A binder to this site on the DUF1273 domain-containing protein from Weissella diestrammenae had to cover aromatic and aliphatic side chains while finding hydrogen-bond partners for the amides, charges and loop backbone among them. Every structure here was computed, and every effect on binding came from a prediction model's assessment of the interface rather than from measurement.

The target sequence was: MQRIWITGFKAFELGLFGNKDPKKQVLLYALKRLMVQQIEDGLEWVITGGQLGIEQIAIEAAMTLKPDYPELKVAMMLPFTDFGAQWNSQNQQQLNLWRDQVDFVGYVSQEKYSNAGQLQSYQNFMLNHTDCGLIFFDEQATQSTARYAFQGMKQYSKTMSYPVTQIDFDRLQEYADEYAESLNDW

The starting minibinder, 64 residues long, was: MIIDYEGLSYFLKKKSKEEAYNMIKKLKEEGKKEEMLFLIRLYVENIEDFSEEEKKKFYKIVFD

Co-folded model of the target and the binder:
């Protein structure tokens, strides 16, 4: 059974404005293309968190693919029980909508947020319960916390059979060009 | 080690819009541009409920 951990930039790091933002459409396109490639190689589970940005867009992409790939499953693994409680009303509502739609919801810490150790335990759990990683991260983004998941995946891959796919800004631009060409479809 | 964005988010949620506005403005006055931009984006886009008029008021800090 193949399980992929998908994570990356947070929404505010991507500068996403609304559901029709062109950047979001490129990310959906890229994630769907990458997921189809993985499904053809035996992917069964998309495993991600509930964070705003790449993680929620990955859930949306996977849910869009399920009619064509009914064996595909989606797990939302949250780091603690009150994840998202501090977000604004719209962001909390969207999280709850995804929670109701995915195939599995779990909590790594069975407690409310209390300290950063829960986030480290979360990262360790995700590495230990997945077979490969897909991360949207560029090393030029020195202020992004996605770097910690990237560093964790890279370190884990040195001692474990854990393929890591990184989508940096250059790769995102390639997907943007492909998406633009697809809109000119004859 | 993971930066604790969750702890920062909980801290920001406890701040009134006036308090957050003054914190962001102080960061600009201190020349801490990266920290100011990070804080304003996190607060306005993720943490509190903002009208479009309120967003414009906050983002004027960046451009004034």
């Amino acid at each position: 059974m193949q399980r992929i951990w998908i994570t990356g930039f947070k929404a505010f790091e991507l500068g996403l404005f609304g559901n029709k933002d062109p950047k979001k459409q490129v990310l959906l396109y890229a994630l769907k293309r990458l997921m189809v490639q993985q499904i053809e190689d035996g992917l069964e589970w998309v495993i991600t968190g509930g964070q705003l940005g790449i993680e929620q867009i990955a859930i949306e992409a996977a849910m869009t693919l399920k009619p064509d790939y009914p064996e595909l499953k989606v797990a939302m693994m949250l780091p603690f029980t009150d994840f998202g409680a501090q977000w604004n009303s719209q962001n909390q509502q969207q999280l709850n909508l995804w929670r109701d739609q995915v195939d599995f919801v779990g909590y790594v810490s069975q407690e409310k947020y209390s300290n950063a150790g829960q986030l480290q335990s979360y990262q360790n759990f995700m590495l230990n319960h997945t077979d490969c990683g897909l991360i949207f991260f560029d090393e030029q983004a020195t202020q992004s916390t996605a770097r910690y998941a990237f560093q964790g995946m890279k370190q884990y891959s040195k001692t474990m059979s854990y393929p890591v796919t990184q989508i940096d800004f250059d790769r995102l631009q390639e997907y943007a060009d492909e998406y633009a060409e697809s809109l000119n479809d004859w | 080690m993971i930066i604790d964005y969750e702890g920062l988010s909980y801290f920001l949620k406890k701040k009134s819009k006036e308090e957050a506005y003054n914190m962001i403005k102080k960061l600009k006055e201190e020349g801490k541009k990266e920290e100011m931009l990070f804080l304003i984006r996190l607060y306005v886009e993720n943490i509190e409920d903002f009208s479009e008029e309120e967003k414009k008021k906050f983002y004027k800090i960046v451009f004034d």

The binder's N-terminal loop lay against target Y148. In its first helix, Y5 packed against target K10, F12 and T145, while E6 and Y10 engaged target Q86 and Y113. Its third helix set F38 and L42 on target F12 and paired the backbone of N46 and I47 with that of target N88.

Scoring the first trial, I2E/F11E/M23I, suggested better predicted binding, and this variant became the running best. Binder E2 leaned on target Y148 as the isoleucine had, and helical positions 11 and 23 made no steady target contact before or after. New hydrogen bonds joined the binder's I3 backbone to target Y148 and binder S9 to target Q86, although binder D4 stopped packing against target Y113. No single mutation could be credited.

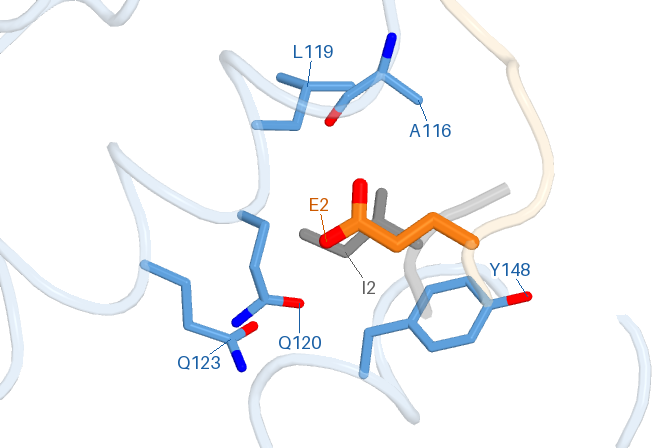
I2E is shown near target L119, Q120 and Y148, with the old side chain gray, the new one orange and target residues blue. Each close-up shows one of several predicted models, with close polar atoms joined by dashes; the text follows the consensus of the predictions, so the two can differ.

The binder with E34R was predicted to be comparable to the running best, which stayed in place. This third-helix position only grazed target Q143 as glutamate, and T142 and Q143 as arginine, so it was probably too peripheral for a charge reversal to matter.

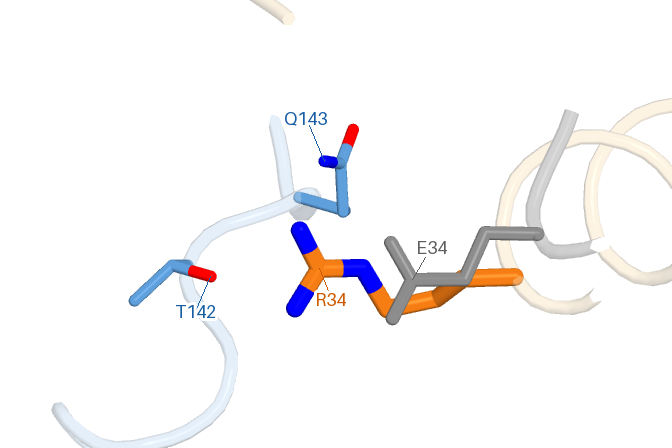
E34R is shown beside target T142 and Q143.

With E34R/L42K/D49Q, predicted binding came out far weaker than for the running best, and the binder could not be placed reliably. Since E34R alone had been neutral, suspicion fell on the other mutations. Lysine put a charge where binder L42 had covered the ring of target F12, and glutamine may have disrupted the hydrogen bonds from the binder's loop residue D49 to target S89.

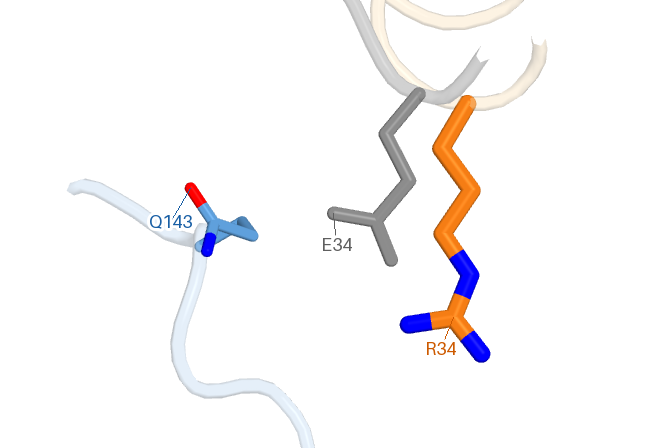
E34R is shown near target Q143, with the variant laid onto the earlier pose.

Scoring E45L pointed to poorer predicted binding. The leucine, in the third helix, kept the glutamate's contacts with target F17 and N88, adding packing against F12 and a backbone hydrogen bond to N91. Binder M1 traded its hydrogen bond to target Y148 for packing. These contacts did not explain the decline.

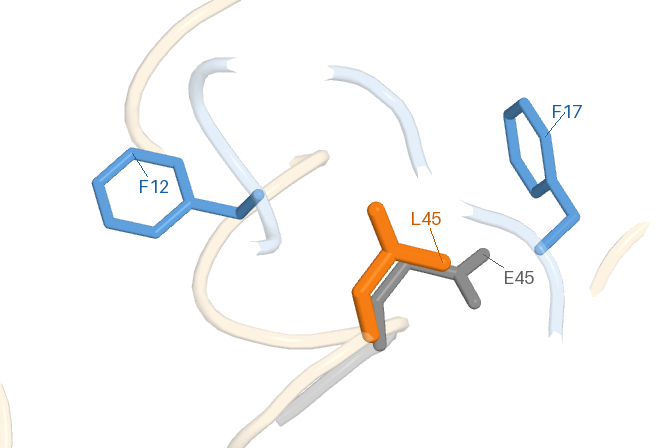
E45L is shown with target F12 and F17.

The binder with Y10H was a comparable hit to the running best in the prediction and was not kept. Histidine preserved the first helix's packing against target Q86 and Y113 but lost both hydrogen bonds to target D82, and binder M1 lost its bond to target Y148. A ring at this position seemed to matter more than reaching D82.

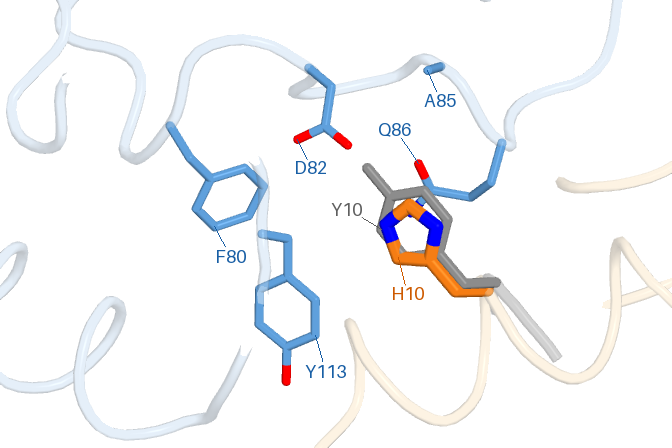
Y10H is shown among target D82, Q86 and Y113.

With M1I/Y5K/L42V, computed binding fell far below the running best, and no dependable pose emerged. Binder Y5 and L42 had both rested on target F12, so a lysine and a shorter valine plausibly uncovered that ring. The lysine may also have repelled target K10. Binder M1 had bonded through its backbone, making it a less likely cause.

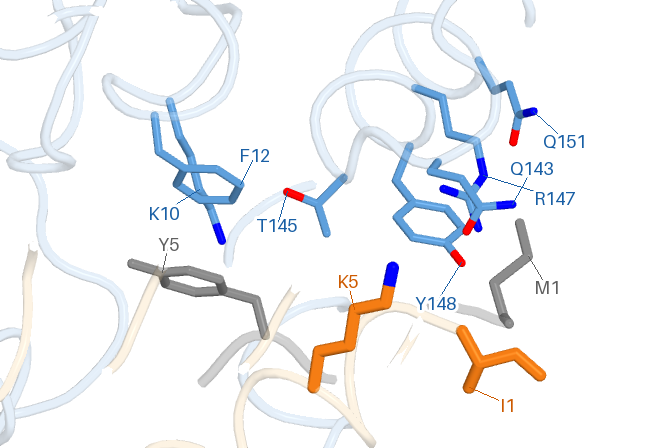
Y5K and M1I are shown with target K10, F12, T145 and Y148.

Scoring I3V/G7L/Y59G suggested weaker modelled binding. Valine lost the contacts that the binder's loop residue I3 had made with target T145 and Y148. Binder position 7 still only brushed target Y113, and position 59 lost its faint touch on target F17. Binder M1, E6 and S9 each lost a contact too, perhaps because added bulk in the first helix or a glycine in the fourth disturbed the fold.

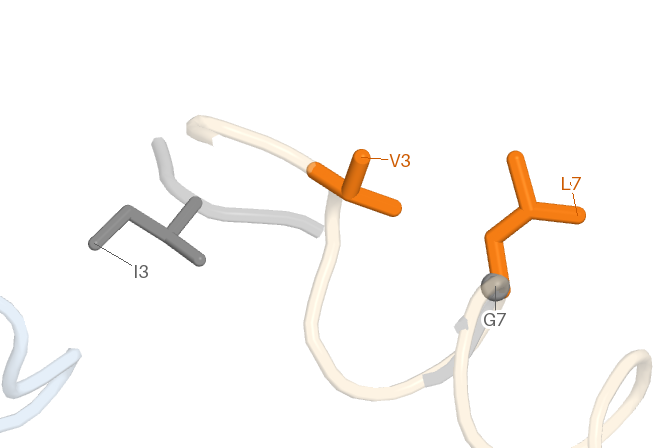
I3V and G7L are shown with the old binder laid onto the new pose.

The binder with I3N was predicted to roughly match the running best, which was retained. Asparagine merely skimmed target T145, and binder residues 1 to 3 all lost their hold on target Y148. Those contacts therefore appeared dispensable, and their loss probably did not explain the previous trial.

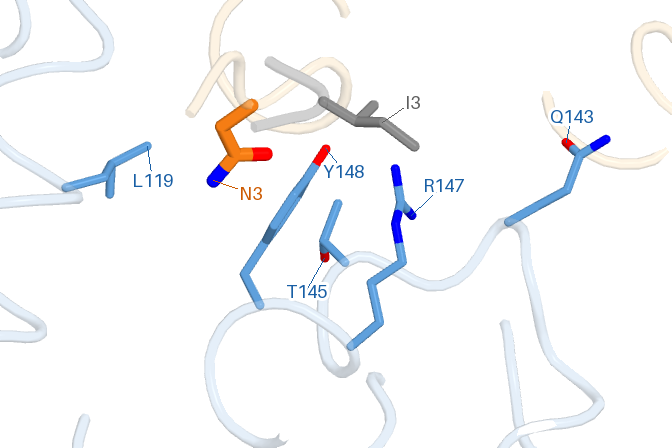
I3N is shown near target T145, R147 and Y148.

With Y10H/K13E/L42A, modelled binding came out far weaker, without a trustworthy pose. Y10H had been tolerated alone. Alanine probably could not cover target F12 as leucine had, while K13E reversed the charge of a first-helix residue lying against target Q86. Either or both could have been responsible.

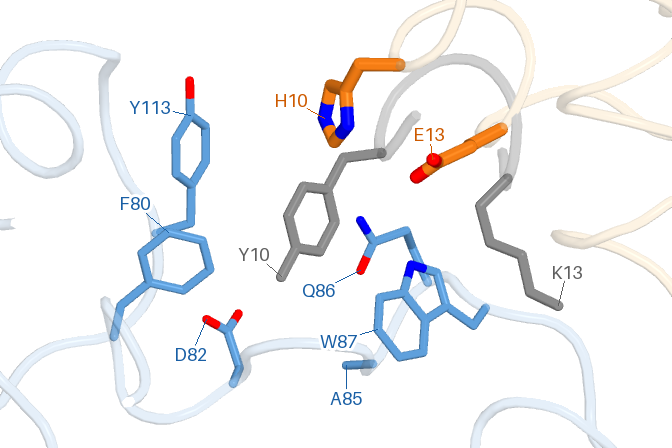
Y10H and K13E are shown near target D82, Q86 and Y113, with the variant laid onto the earlier pose.

Scoring E48D indicated poorer predicted binding. Either acid at this binder loop position made only marginal contact with target N88. Binder M1 lost its hydrogen bond to target Y148, but neutral variants had lost it too, so the cause remained unclear.

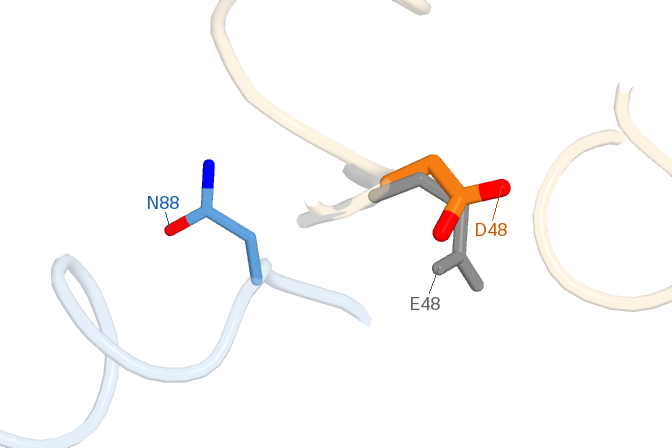
E48D is shown beside target N88.

The binder with E2W/F38W/Y59M was computed to be on a par with the running best and was set aside. Binder W2 reached beyond target Y148 to L119, Q120 and Q123, and binder W38 touched target Q143 as well as F12. Binder D4 gained packing, while position 59 lost its glancing contact with target F17. The extra aromatic surface brought no net benefit, though opposing effects may have cancelled.

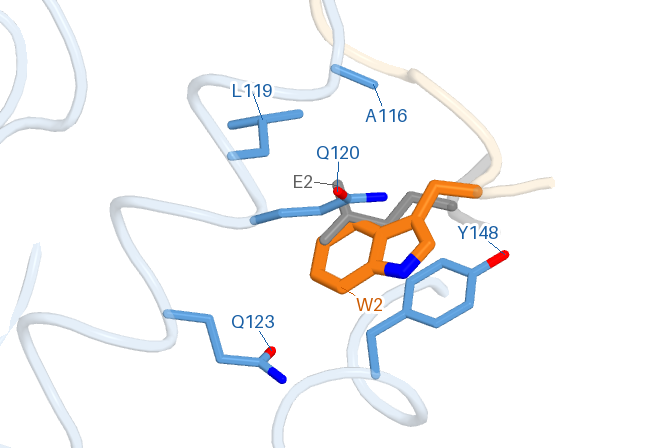
E2W is shown with target L119, Q120, Q123 and Y148.

With N46E, predicted binding came out stronger, and the mutation was carried forward. This third-helix residue kept its packing against target L52 and its backbone bonds to target N88 and N91. As glutamate it also packed against target F12 and hydrogen-bonded to that residue's backbone, probably helped by its longer reach. Binder Y5 gained contacts with target Q51 and W87.

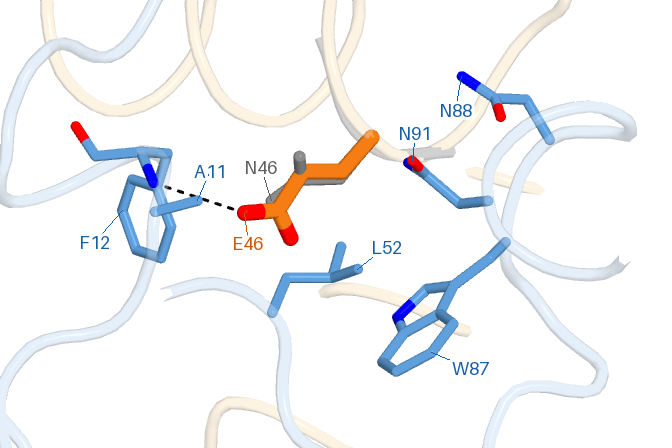
N46E is shown among target F12, L52, N88 and N91.

Scoring K14Y suggested better predicted binding, making this the new running best. Neither side chain at this first-helix position touched the target steadily, so the effect was presumably indirect. Binder Y10, a turn away, gained packing against target D82 and a hydrogen bond to target Q86. Binder Y5 exchanged its packing against target K10, F12 and Q51 for a hydrogen bond to target Q143.

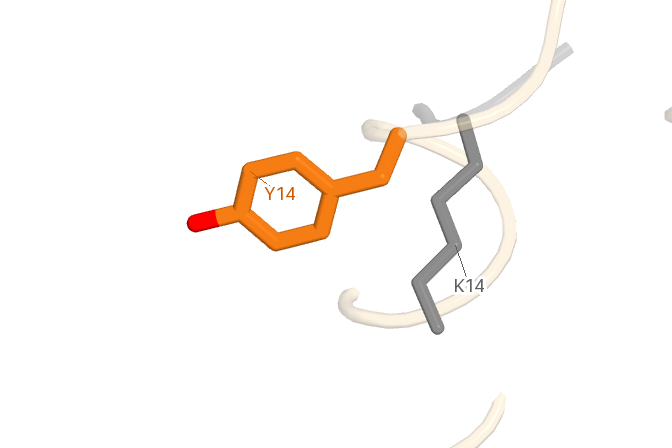
K14Y is shown with no target residue close enough to draw.

The binder with K13Q/L42A/E46Q was predicted to be a far weaker hit and found no convincing pose. In the running best, binder E46 formed a salt bridge with target K10, which neutral glutamine could not supply. Shortening binder L42 over target F12 and changing binder K13 beside target Q86 may also have contributed.

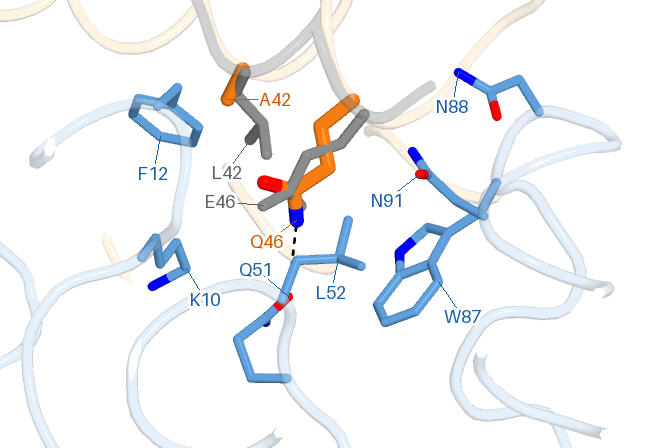
E46Q and L42A are shown with target K10, F12, L52 and N88.

With E2D/K13R/E46S, computed binding came out far weaker than for the running best, again with an uncertain pose. Serine lacked the charge to pair with target K10 and probably the reach to cover target F12 and L52. The other mutations conserved charge, but could have disturbed binder E2's hydrogen bond to target Y148 or binder K13's fit against target Q86.

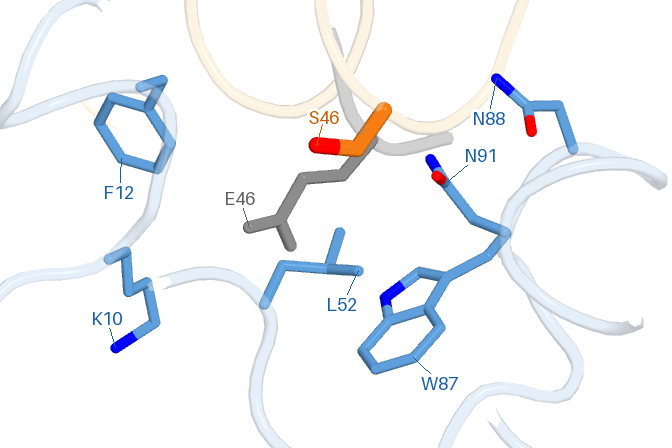
E46S is shown with target K10, F12, L52 and N88.

The best design overall carried I2E/F11E/K14Y/M23I/N46E and was predicted to bind far better than the start, with a confidently modelled interface. Its sequence was: MEIDYEGLSYELKYKSKEEAYNIIKKLKEEGKKEEMLFLIRLYVEEIEDFSEEEKKKFYKIVFD

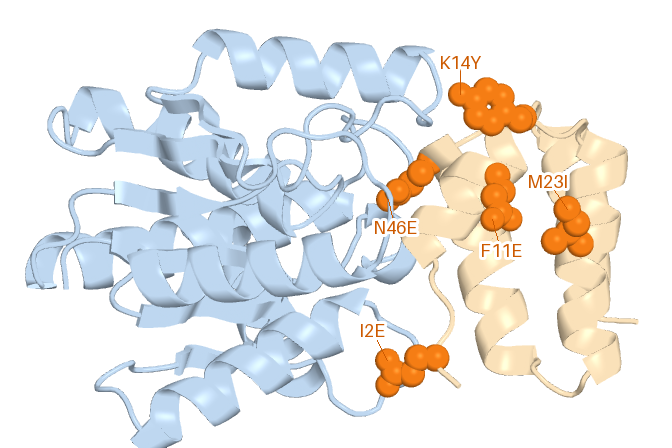
The final complex is shown with the target pale blue, the binder pale orange and the side chains that differ from the start as orange spheres.

The predictions favored a third helix that surrounded target F12 with binder F38, R41, L42, E45 and E46, while the backbone of binder positions 46 and 47 paired with target N88. Glutamate at 46, within reach of target K10, was the best-supported interface choice, and glutamate also beat leucine at 45 and aspartate at 48. In the binder's first helix, they favored E6 and a ring at 10 against target Q86 and Y113, with tyrosine at 14 apparently helping indirectly. Binder positions 3 and 34 each tolerated a polar substitution, and extra hydrophobic contact was no guarantee of improvement. The changes to avoid were shrinking or charging binder L42, removing the acid at 46 and, less clearly, replacing binder K13. Every variant containing one of these was predicted to bind far worse, although none was tested alone.